# Shaping a nanobody against a TusA family sulfurtransferase

Target, a sulfurtransferase TusA family protein from Segnochrobactrum spirostomi (possibly one domain of it): MQADAPLLDLLGLRCPLPVMRMRAALAEAAAGSRLVIRVNDPLAAVDIPHACREDGHAARLVTRDGTALTFEVRKRI

Starting nanobody (VHH), 124 residues: QVQLVESGGGLVQAGGSLRLSCAASERFFDNPFSGWFRQAPGKEREFVAAITSDGGSTDYADSVKGRFTISRDNNKNTISLQMNSLKPEDTAVYYCAALFDDDDSSEWDVYFHWGQGTQVTVSS

Computed backbone of the complex, before any changes:
């Protein structure tokens, strides 16, 4: 059974807040755990996957709805 | 591995036009943030225009609406920015950005990549 990942809803927030909020949430997360992130700031949509790569986390795009993007992030082991 | 190549920048008089082009070495992902950003000296990088991979949705910064048009050629794997009625405040380095999937078996290795940038200078 696969548990739903918690949602970090960052719609309306502008850079640098979305990356800062994601990093704060991941700092509290267990290794290998997942986090779902929603953003609509164009800069954050670029910066989220970039920050994941910098920090060693995995990221994928789950959905898109106009300018709103939903990413799933898996914290590094 | 991933290459984004911008072209079409240069010096132009106010009121003039330029067309920027961005070619990618790999297929773009279908997302609304394949497009263009810019950064003027001493300022933060700002969003200019984005287009989905099928060309069905576009978005523009308020400062460029009505003057700039983004387009996509799926056959050539390129994104273009037609810039009309250029103003001195449009002077910046223009960056192409696109979402890429790394070339391995992991579906979790997705990121944006930035081009090196192309200078646009609008003189009065």
């Amino acid at each position: 059974m696969q548990a739903d990942a918690p949602l970090l809803d960052l719609l309306g927030l502008r850079c640098p807040l979305p990356v800062m909020r994601m990093r704060a949430a991941l700092a509290e997360a267990a290794a290998g755990s997942r986090l779902v992130i929603r953003v609509n700031d164009p800069l954050a949509a670029v910066d989220i996957p970039h920050a994941c790569r910098e920090d060693g986390h995995a990221a994928r795009l789950v959905t898109r709805d106009g300018t709103a993007l939903t990413f799933e992030v898996r914290k590094r082991i | 591995q991933v290459q984004l190549v911008e072209s079409g920048g240069g010096l132009v008089q106010a009121g003039g036009s330029l067309r920027l082009s961005c070619a990618a070495s790999e297929r773009f992902f279908d997302n609304p943030f394949s497009g263009w950003f810019r950064q003027a000296p001493g300022k933060e990088r700002e969003f200019v225009a984005a287009i989905t991979s099928d060309g069905g949705s576009t978005d523009y910064a308020d400062s460029v609406k009505g003057r700039f048009t983004i387009s996509r050629d799926n056959n050539k794997n390129t994104i273009s920015l037609q810039m009309n009625s250029l103003k001195p405040e449009d002077t910046a380095v223009y960056y192409c950005a696109a979402l890429f999937d790394d070339d391995d078996s992991s579906e979790w290795d997705v990121y944006f990549h930035w081009g090196q940038g192309t200078q646009v200078t609008v003189s009065s």

The target site spans helical residues from Pro42 to Arg53, strand residues including Arg34, Ala58 to Leu61, Arg64, Leu69 and Phe71 to Arg74, and loop residues Asn40, Gly66 and Thr67. Numbering runs sequentially along each chain, with no antibody scheme.

All structures and outcomes here come from a structural model and remain plausible but untested predictions. Each variant is built on the current lead and compared with it. Initially that is the starting nanobody, which the model cannot place reliably on the target.

## CDR1 and CDR3

Problem: What does Asp30Val + Phe112Gly do? These nanobody residues sit in CDR1 and CDR3, respectively, and neither has known contacts.

Solution: The predicted effect is neutral, and the current lead stays. Removing a charge and an aromatic ring leaves the pose just as uncertain.

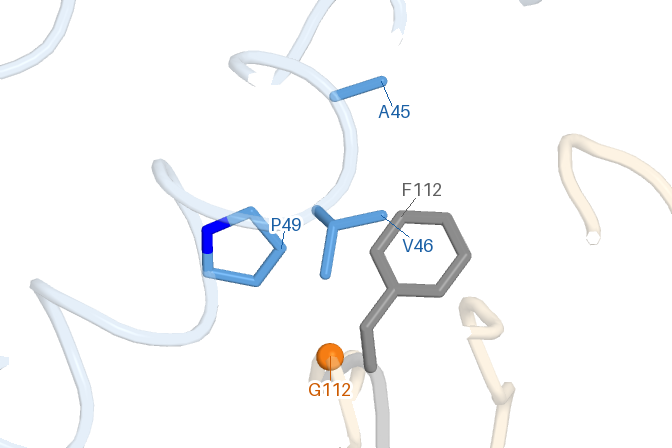
Phe112Gly near target Ala45, Val46 and Pro49, with the old side chain in gray, the new in orange and target residues in blue. These views use one predicted model apiece and draw its polar contacts as dashes; the text follows the consensus of the predictions, so the two can differ.

Problem: How does Asn31Gln + Pro32Gln + Phe33Ile fare, replacing a stretch of CDR1 whose partners are unknown?

Solution: It has a negative predicted effect and is dropped. Losing proline may loosen the loop, but without a reliable pose no single change can be blamed.

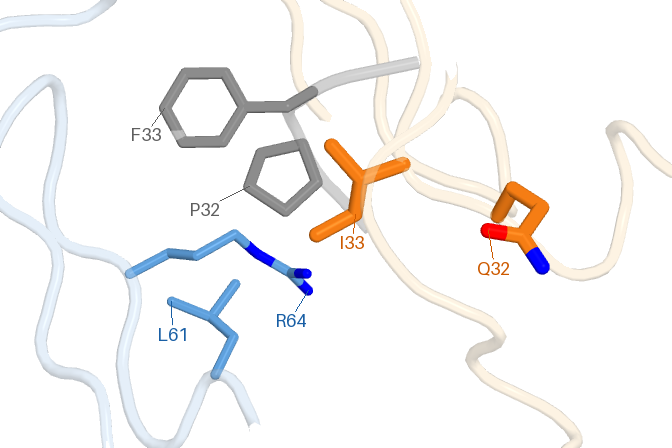
Pro32Gln and Phe33Ile near target Leu61 and Arg64, with the old binder laid onto the new pose.

Problem: What follows from Trp108Thr, at a CDR3 position with no established contacts?

Solution: The predicted effect is negative, so tryptophan stays. The pose remains unresolved, but this lone change suggests that a small polar side chain cannot replace the broad ring.

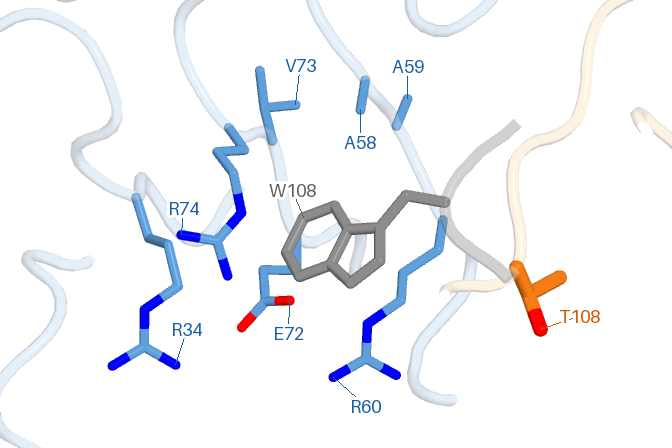
Trp108Thr beside target Arg34, Ala58 to Arg60 and Glu72 to Arg74.

Problem: Does Asp102Glu + Tyr111Ile matter? Both positions are in CDR3, with no partners assigned.

Solution: The predicted effect is essentially nil, and the pair is not kept. With the longer acid and the aliphatic side chain, there is still no dependable pose to interpret.

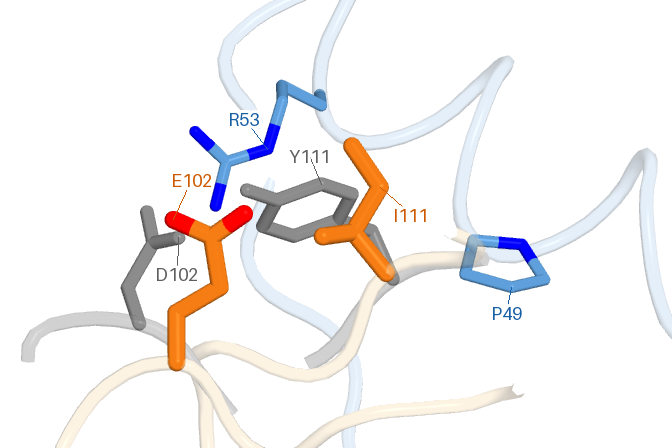
Asp102Glu and Tyr111Ile near target Pro49 and Arg53.

Problem: What about Leu99Val + Trp108Val, which shrinks two CDR3 residues whose contacts are unknown?

Solution: Here the predicted effect is negative, and the variant is set aside. It too lacks a trustworthy pose. The result fits a need for tryptophan at 108, though Leu99Val may contribute.

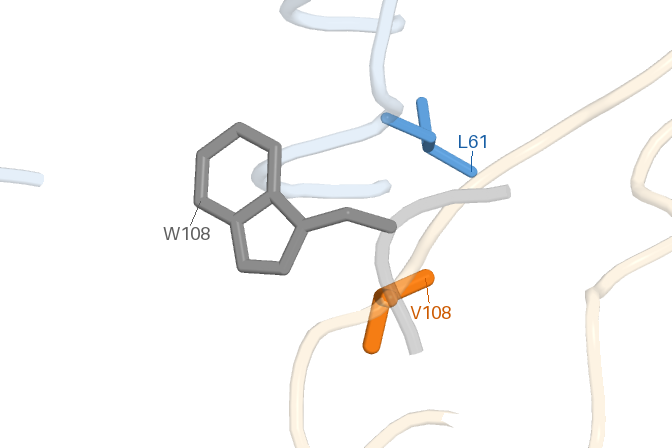
Trp108Val near target Leu61, with the old binder laid onto the new pose.

## CDR3 at the helix and strands

Problem: What happens with Phe112Trp, which enlarges a CDR3 ring that has no assigned partner?

Solution: The predicted effect is positive, and this becomes the current lead, now with a well-defined pose. Trp112 rests against target Ala45 and Val46 and hydrogen-bonds to the Ala45 backbone. Tryptophan probably suits this helix because it offers both a wide nonpolar face and a ring NH, which phenylalanine lacks.

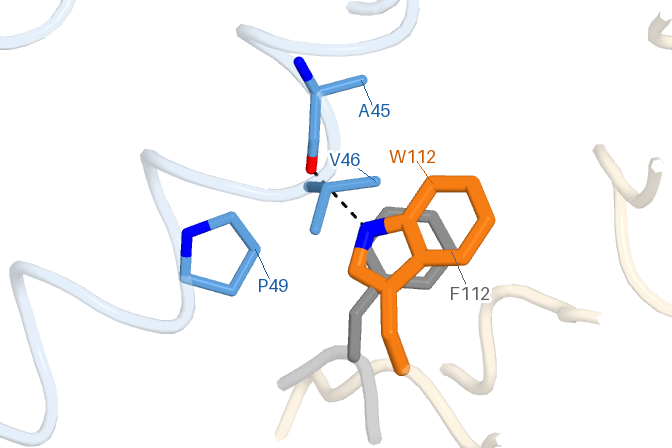
Phe112Trp beside target Ala45, Val46 and Pro49.

Problem: How does Asp101Gln play out in CDR3, where the aspartate lies against target Leu61?

Solution: This change is carried forward with a positive predicted effect. Gln101 touches both Arg60 and Leu61 and hydrogen-bonds to the Leu61 backbone, although nanobody Thr52 loses contact with target Gly66. The longer, neutral amide likely reaches the strand better and sits more comfortably beside a leucine than a charge does.

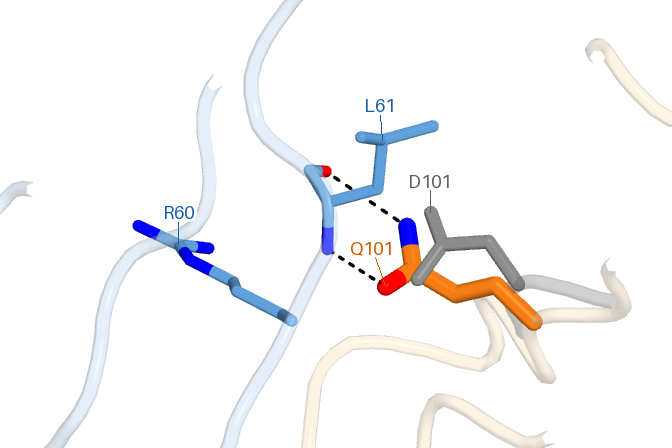
Asp101Gln beside target Arg60 and Leu61.

## CDR2 and CDR3 on the strands

Problem: What comes of Thr52Arg + Trp108Met? Thr52 in CDR2 touches target Arg64, while Trp108 covers Arg34, Ala58 to Arg60 and Glu72 to Arg74.

Solution: The predicted effect is strongly negative, and the current lead stands. The pose is no longer reliable. Methionine probably cannot cover the same breadth of sheet, and arginine may fit poorly beside Arg64, but the two effects cannot be separated.

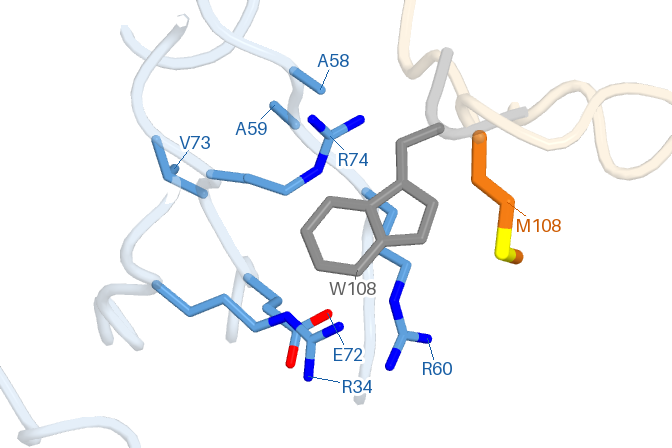
Trp108Met beside target Arg34, Ala58 to Arg60 and Glu72 to Arg74.

Problem: And Thr52Val + Leu99Gly? Thr52 meets target Arg64, and Leu99 in CDR3 only grazes Leu61 and Leu69.

Solution: A large negative effect is predicted, with no clear pose, so both are discarded. The modest original contacts do not explain this. Threonine's hydroxyl may matter, or Leu99 may support the shape of CDR3.

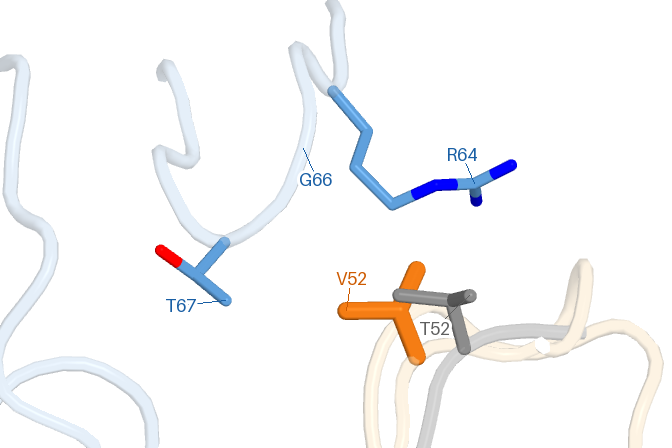
Thr52Val near target Arg64, Gly66 and Thr67.

Problem: What does Thr52Arg + Val110Ser bring? Thr52 touches target Arg64. Val110 in CDR3 nestles against Pro49, Ala59, Arg60 and Phe71 and shares a backbone hydrogen bond with Ala59.

Solution: The predicted effect is sharply negative, and neither is kept. The model can no longer place the nanobody with confidence. Serine would leave a largely nonpolar niche underfilled, though Thr52Arg could also be responsible.

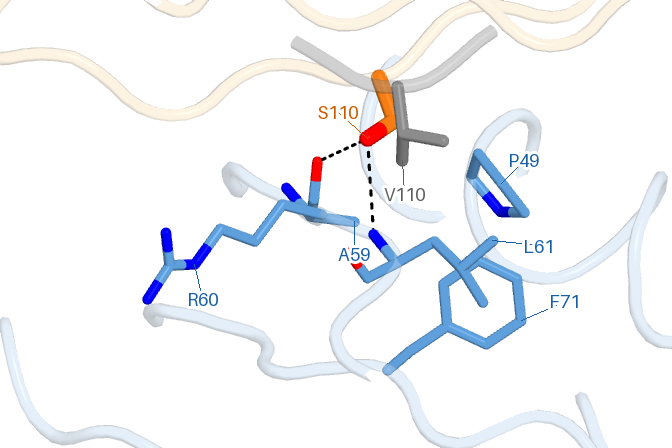
Val110Ser among target Pro49, Ala59, Arg60, Leu61 and Phe71.

## CDR1 and the Arg53 edge

Problem: Can Phe28Ile + Asn31Ser make a difference, when neither CDR1 residue keeps steady contact with the target?

Solution: The predicted effect is positive, and both enter the current lead. The new residues make no lasting contact either, so the interface offers no explanation. An influence on loop shape is possible.

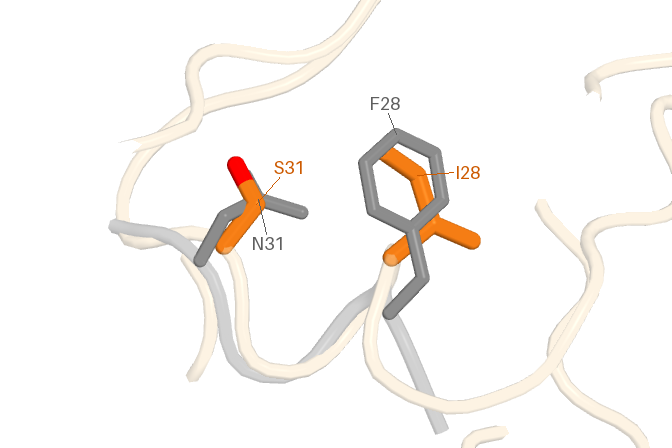
Phe28Ile and Asn31Ser, with no target residue close enough to be drawn.

Problem: What is the result of Tyr111Leu, where the CDR3 tyrosine leans on target Arg53?

Solution: Its predicted effect is negative, so Tyr111 remains. Leucine only brushes Arg53, and neighboring Val110 loses contact with target Phe71. That disturbance next door may matter more than the loss of the ring itself.

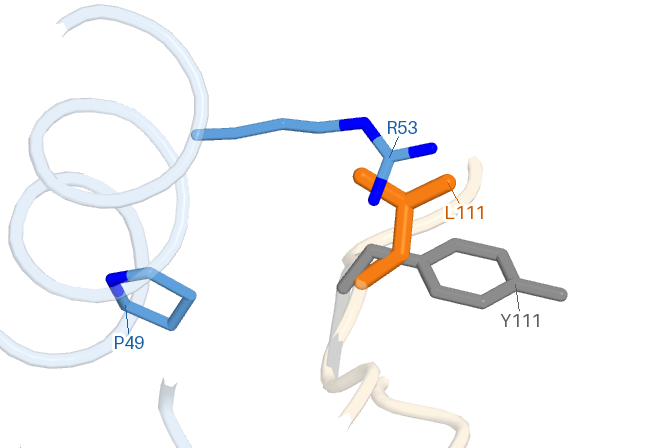
Tyr111Leu near target Pro49 and Arg53.

Problem: How does Pro32Glu fare? This CDR1 proline touches target Leu61, and its backbone hydrogen-bonds to Arg64.

Solution: The change is rejected, with a negative predicted effect. Glu32 keeps both interactions and adds a salt bridge to Arg64, so the contacts do not account for the result. Proline's rigidity may be worth more than the charge pair, which also fits the earlier variant containing Pro32Gln.

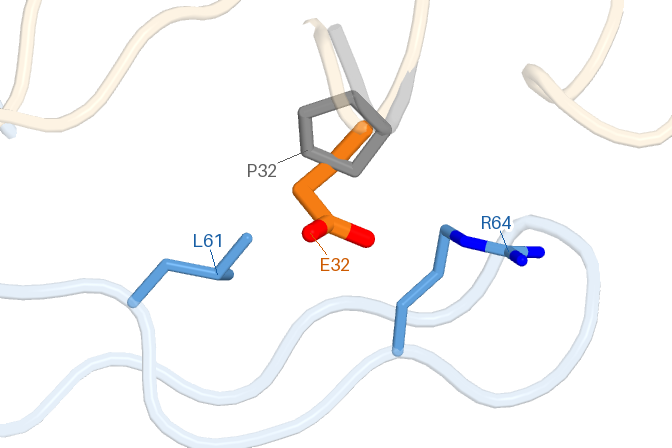
Pro32Glu beside target Leu61 and Arg64.

## Around the Thr67 loop and the helix

Problem: What follows from Asp59Leu + Val110Tyr + Trp112Met? Nanobody Asp59 in CDR2 touches target Thr67. Val110 contacts Pro49, Ala59, Arg60 and Phe71, while Trp112 lies on Ala45 and Val46 and bonds to the Ala45 backbone.

Solution: The predicted effect is heavily negative, and all three are dropped. No reliable pose survives. Tyrosine may overfill valine's niche, and methionine cannot donate tryptophan's hydrogen bond, but no change is tested alone.

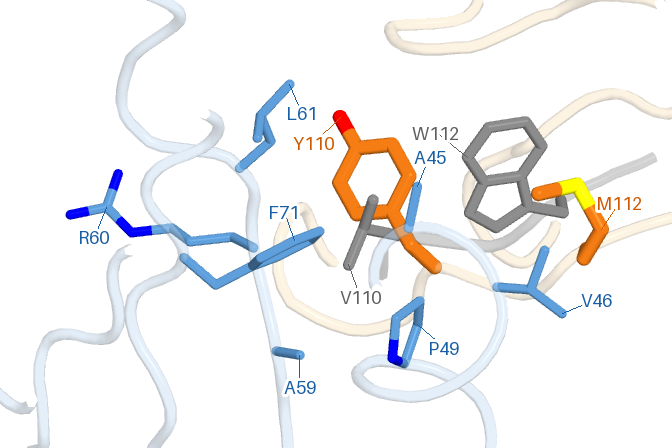
Val110Tyr and Trp112Met among target Ala45, Val46, Pro49, Ala59, Arg60, Leu61 and Phe71.

Problem: What about Thr52Trp + Val110Gln? Thr52 sits against target Arg64, and Val110 against Pro49, Ala59, Arg60 and Phe71.

Solution: This pair has a strongly negative predicted effect and is not retained. The pose again becomes uncertain. Both positions may need compact side chains of a particular shape, although every replacement at either comes with other changes.

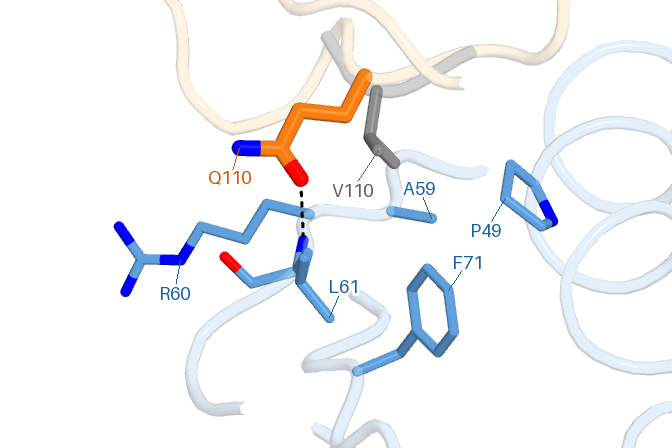
Val110Gln among target Pro49, Ala59, Arg60, Leu61 and Phe71.

Problem: What does Phe33Leu + Tyr111Asp do? Phe33 in CDR1 contacts target Thr67 and Leu69, and Tyr111 rests on Arg53.

Solution: The predicted effect is positive, giving a new current lead. Leu33 keeps both partners, Asp111 forms a salt bridge with Arg53, and nanobody Thr52 gains contact with Thr67. The smaller leucine may let the loops settle closer, or the charge pair may help.

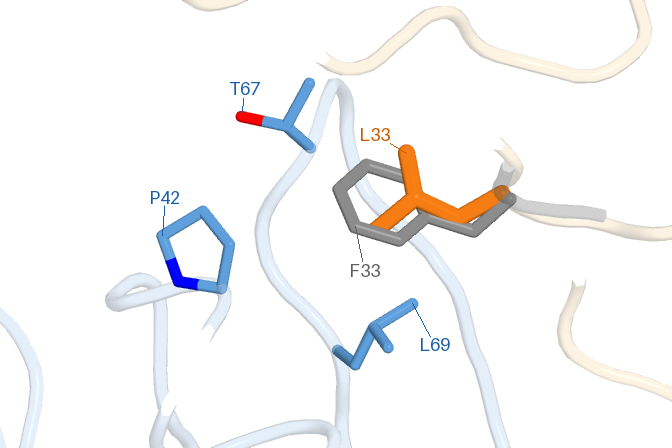
Phe33Leu near target Pro42, Thr67 and Leu69.

Problem: How does Phe29Ser + Ser105Asp + Asp111Ala turn out? Phe29 in CDR1 and Ser105 in CDR3 have no steady partners, while Asp111 pairs with target Arg53.

Solution: All three are kept, as the predicted effect is positive. Ser29 makes no stable contact, Asp105 just reaches Arg60, and Ala111 only skims Arg53. The salt bridge is evidently dispensable in this combination. An acid near Arg60 or one less exposed ring might help, but these light contacts do not explain the gain.

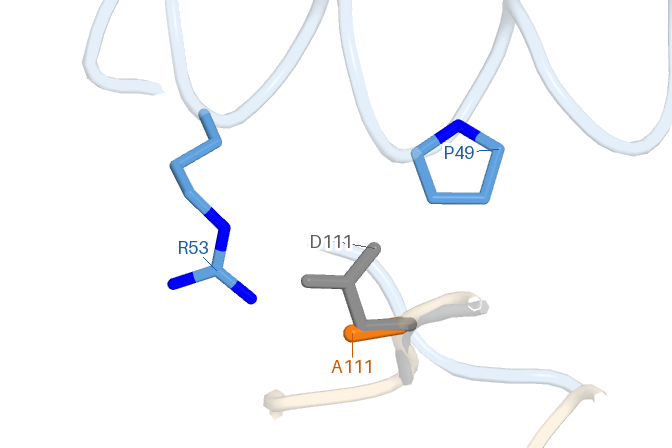
Asp111Ala near target Pro49 and Arg53.

## The whole interface

This last variant is the best overall, with a confidently modelled interface and a large positive predicted effect relative to the start. It carries Phe28Ile + Phe29Ser + Asn31Ser + Phe33Leu + Asp101Gln + Ser105Asp + Tyr111Ala + Phe112Trp.

Final sequence: QVQLVESGGGLVQAGGSLRLSCAASERISDSPLSGWFRQAPGKEREFVAAITSDGGSTDYADSVKGRFTISRDNNKNTISLQMNSLKPEDTAVYYCAALFQDDDDSEWDVAWHWGQGTQVTVSS

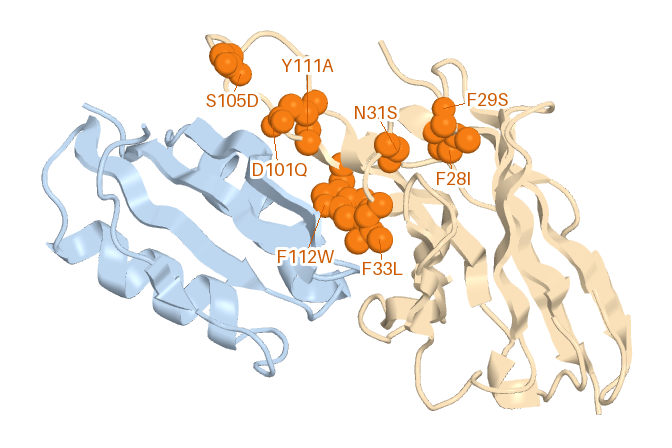
The final complex, with the target in pale blue, the binder in pale orange and side chains that differ from the start as orange spheres.

The predictions favor a CDR3 that combines close packing with hydrogen bonds to the target's backbone. Single changes support tryptophan at 112 against Ala45 and Val46, glutamine at 101 along Arg60 and Leu61, and tryptophan at 108, which spreads across the strands. Compact, nonpolar Val110 fits between Pro49 and Phe71, and both it and nanobody Asp109 pair backbone to backbone with target Ala59.

Around this core, the predictions favor keeping rigid Pro32 against target Leu61, a hydrophobic residue such as leucine at 33 against Thr67 and Leu69, and small Thr52 by Arg64 and Thr67. Nanobody Asp54 forms a salt bridge with Arg64, and Ser57 touches Gly66. Framework residues Phe37, Phe47 and Trp114 cover target Pro42, Leu43 and Val46. These CDR2 and framework contacts at 54, 57, 37, 47 and 114 are never varied.

The predictions argue against shrinking Trp108, replacing Pro32 or placing leucine at 111, and, on evidence from combined changes only, against altering Thr52, Leu99 or Val110. They also caution against relying on salt bridges to this target's arginines: adding one at 32 has a negative predicted effect, and the best design does without the one at 111.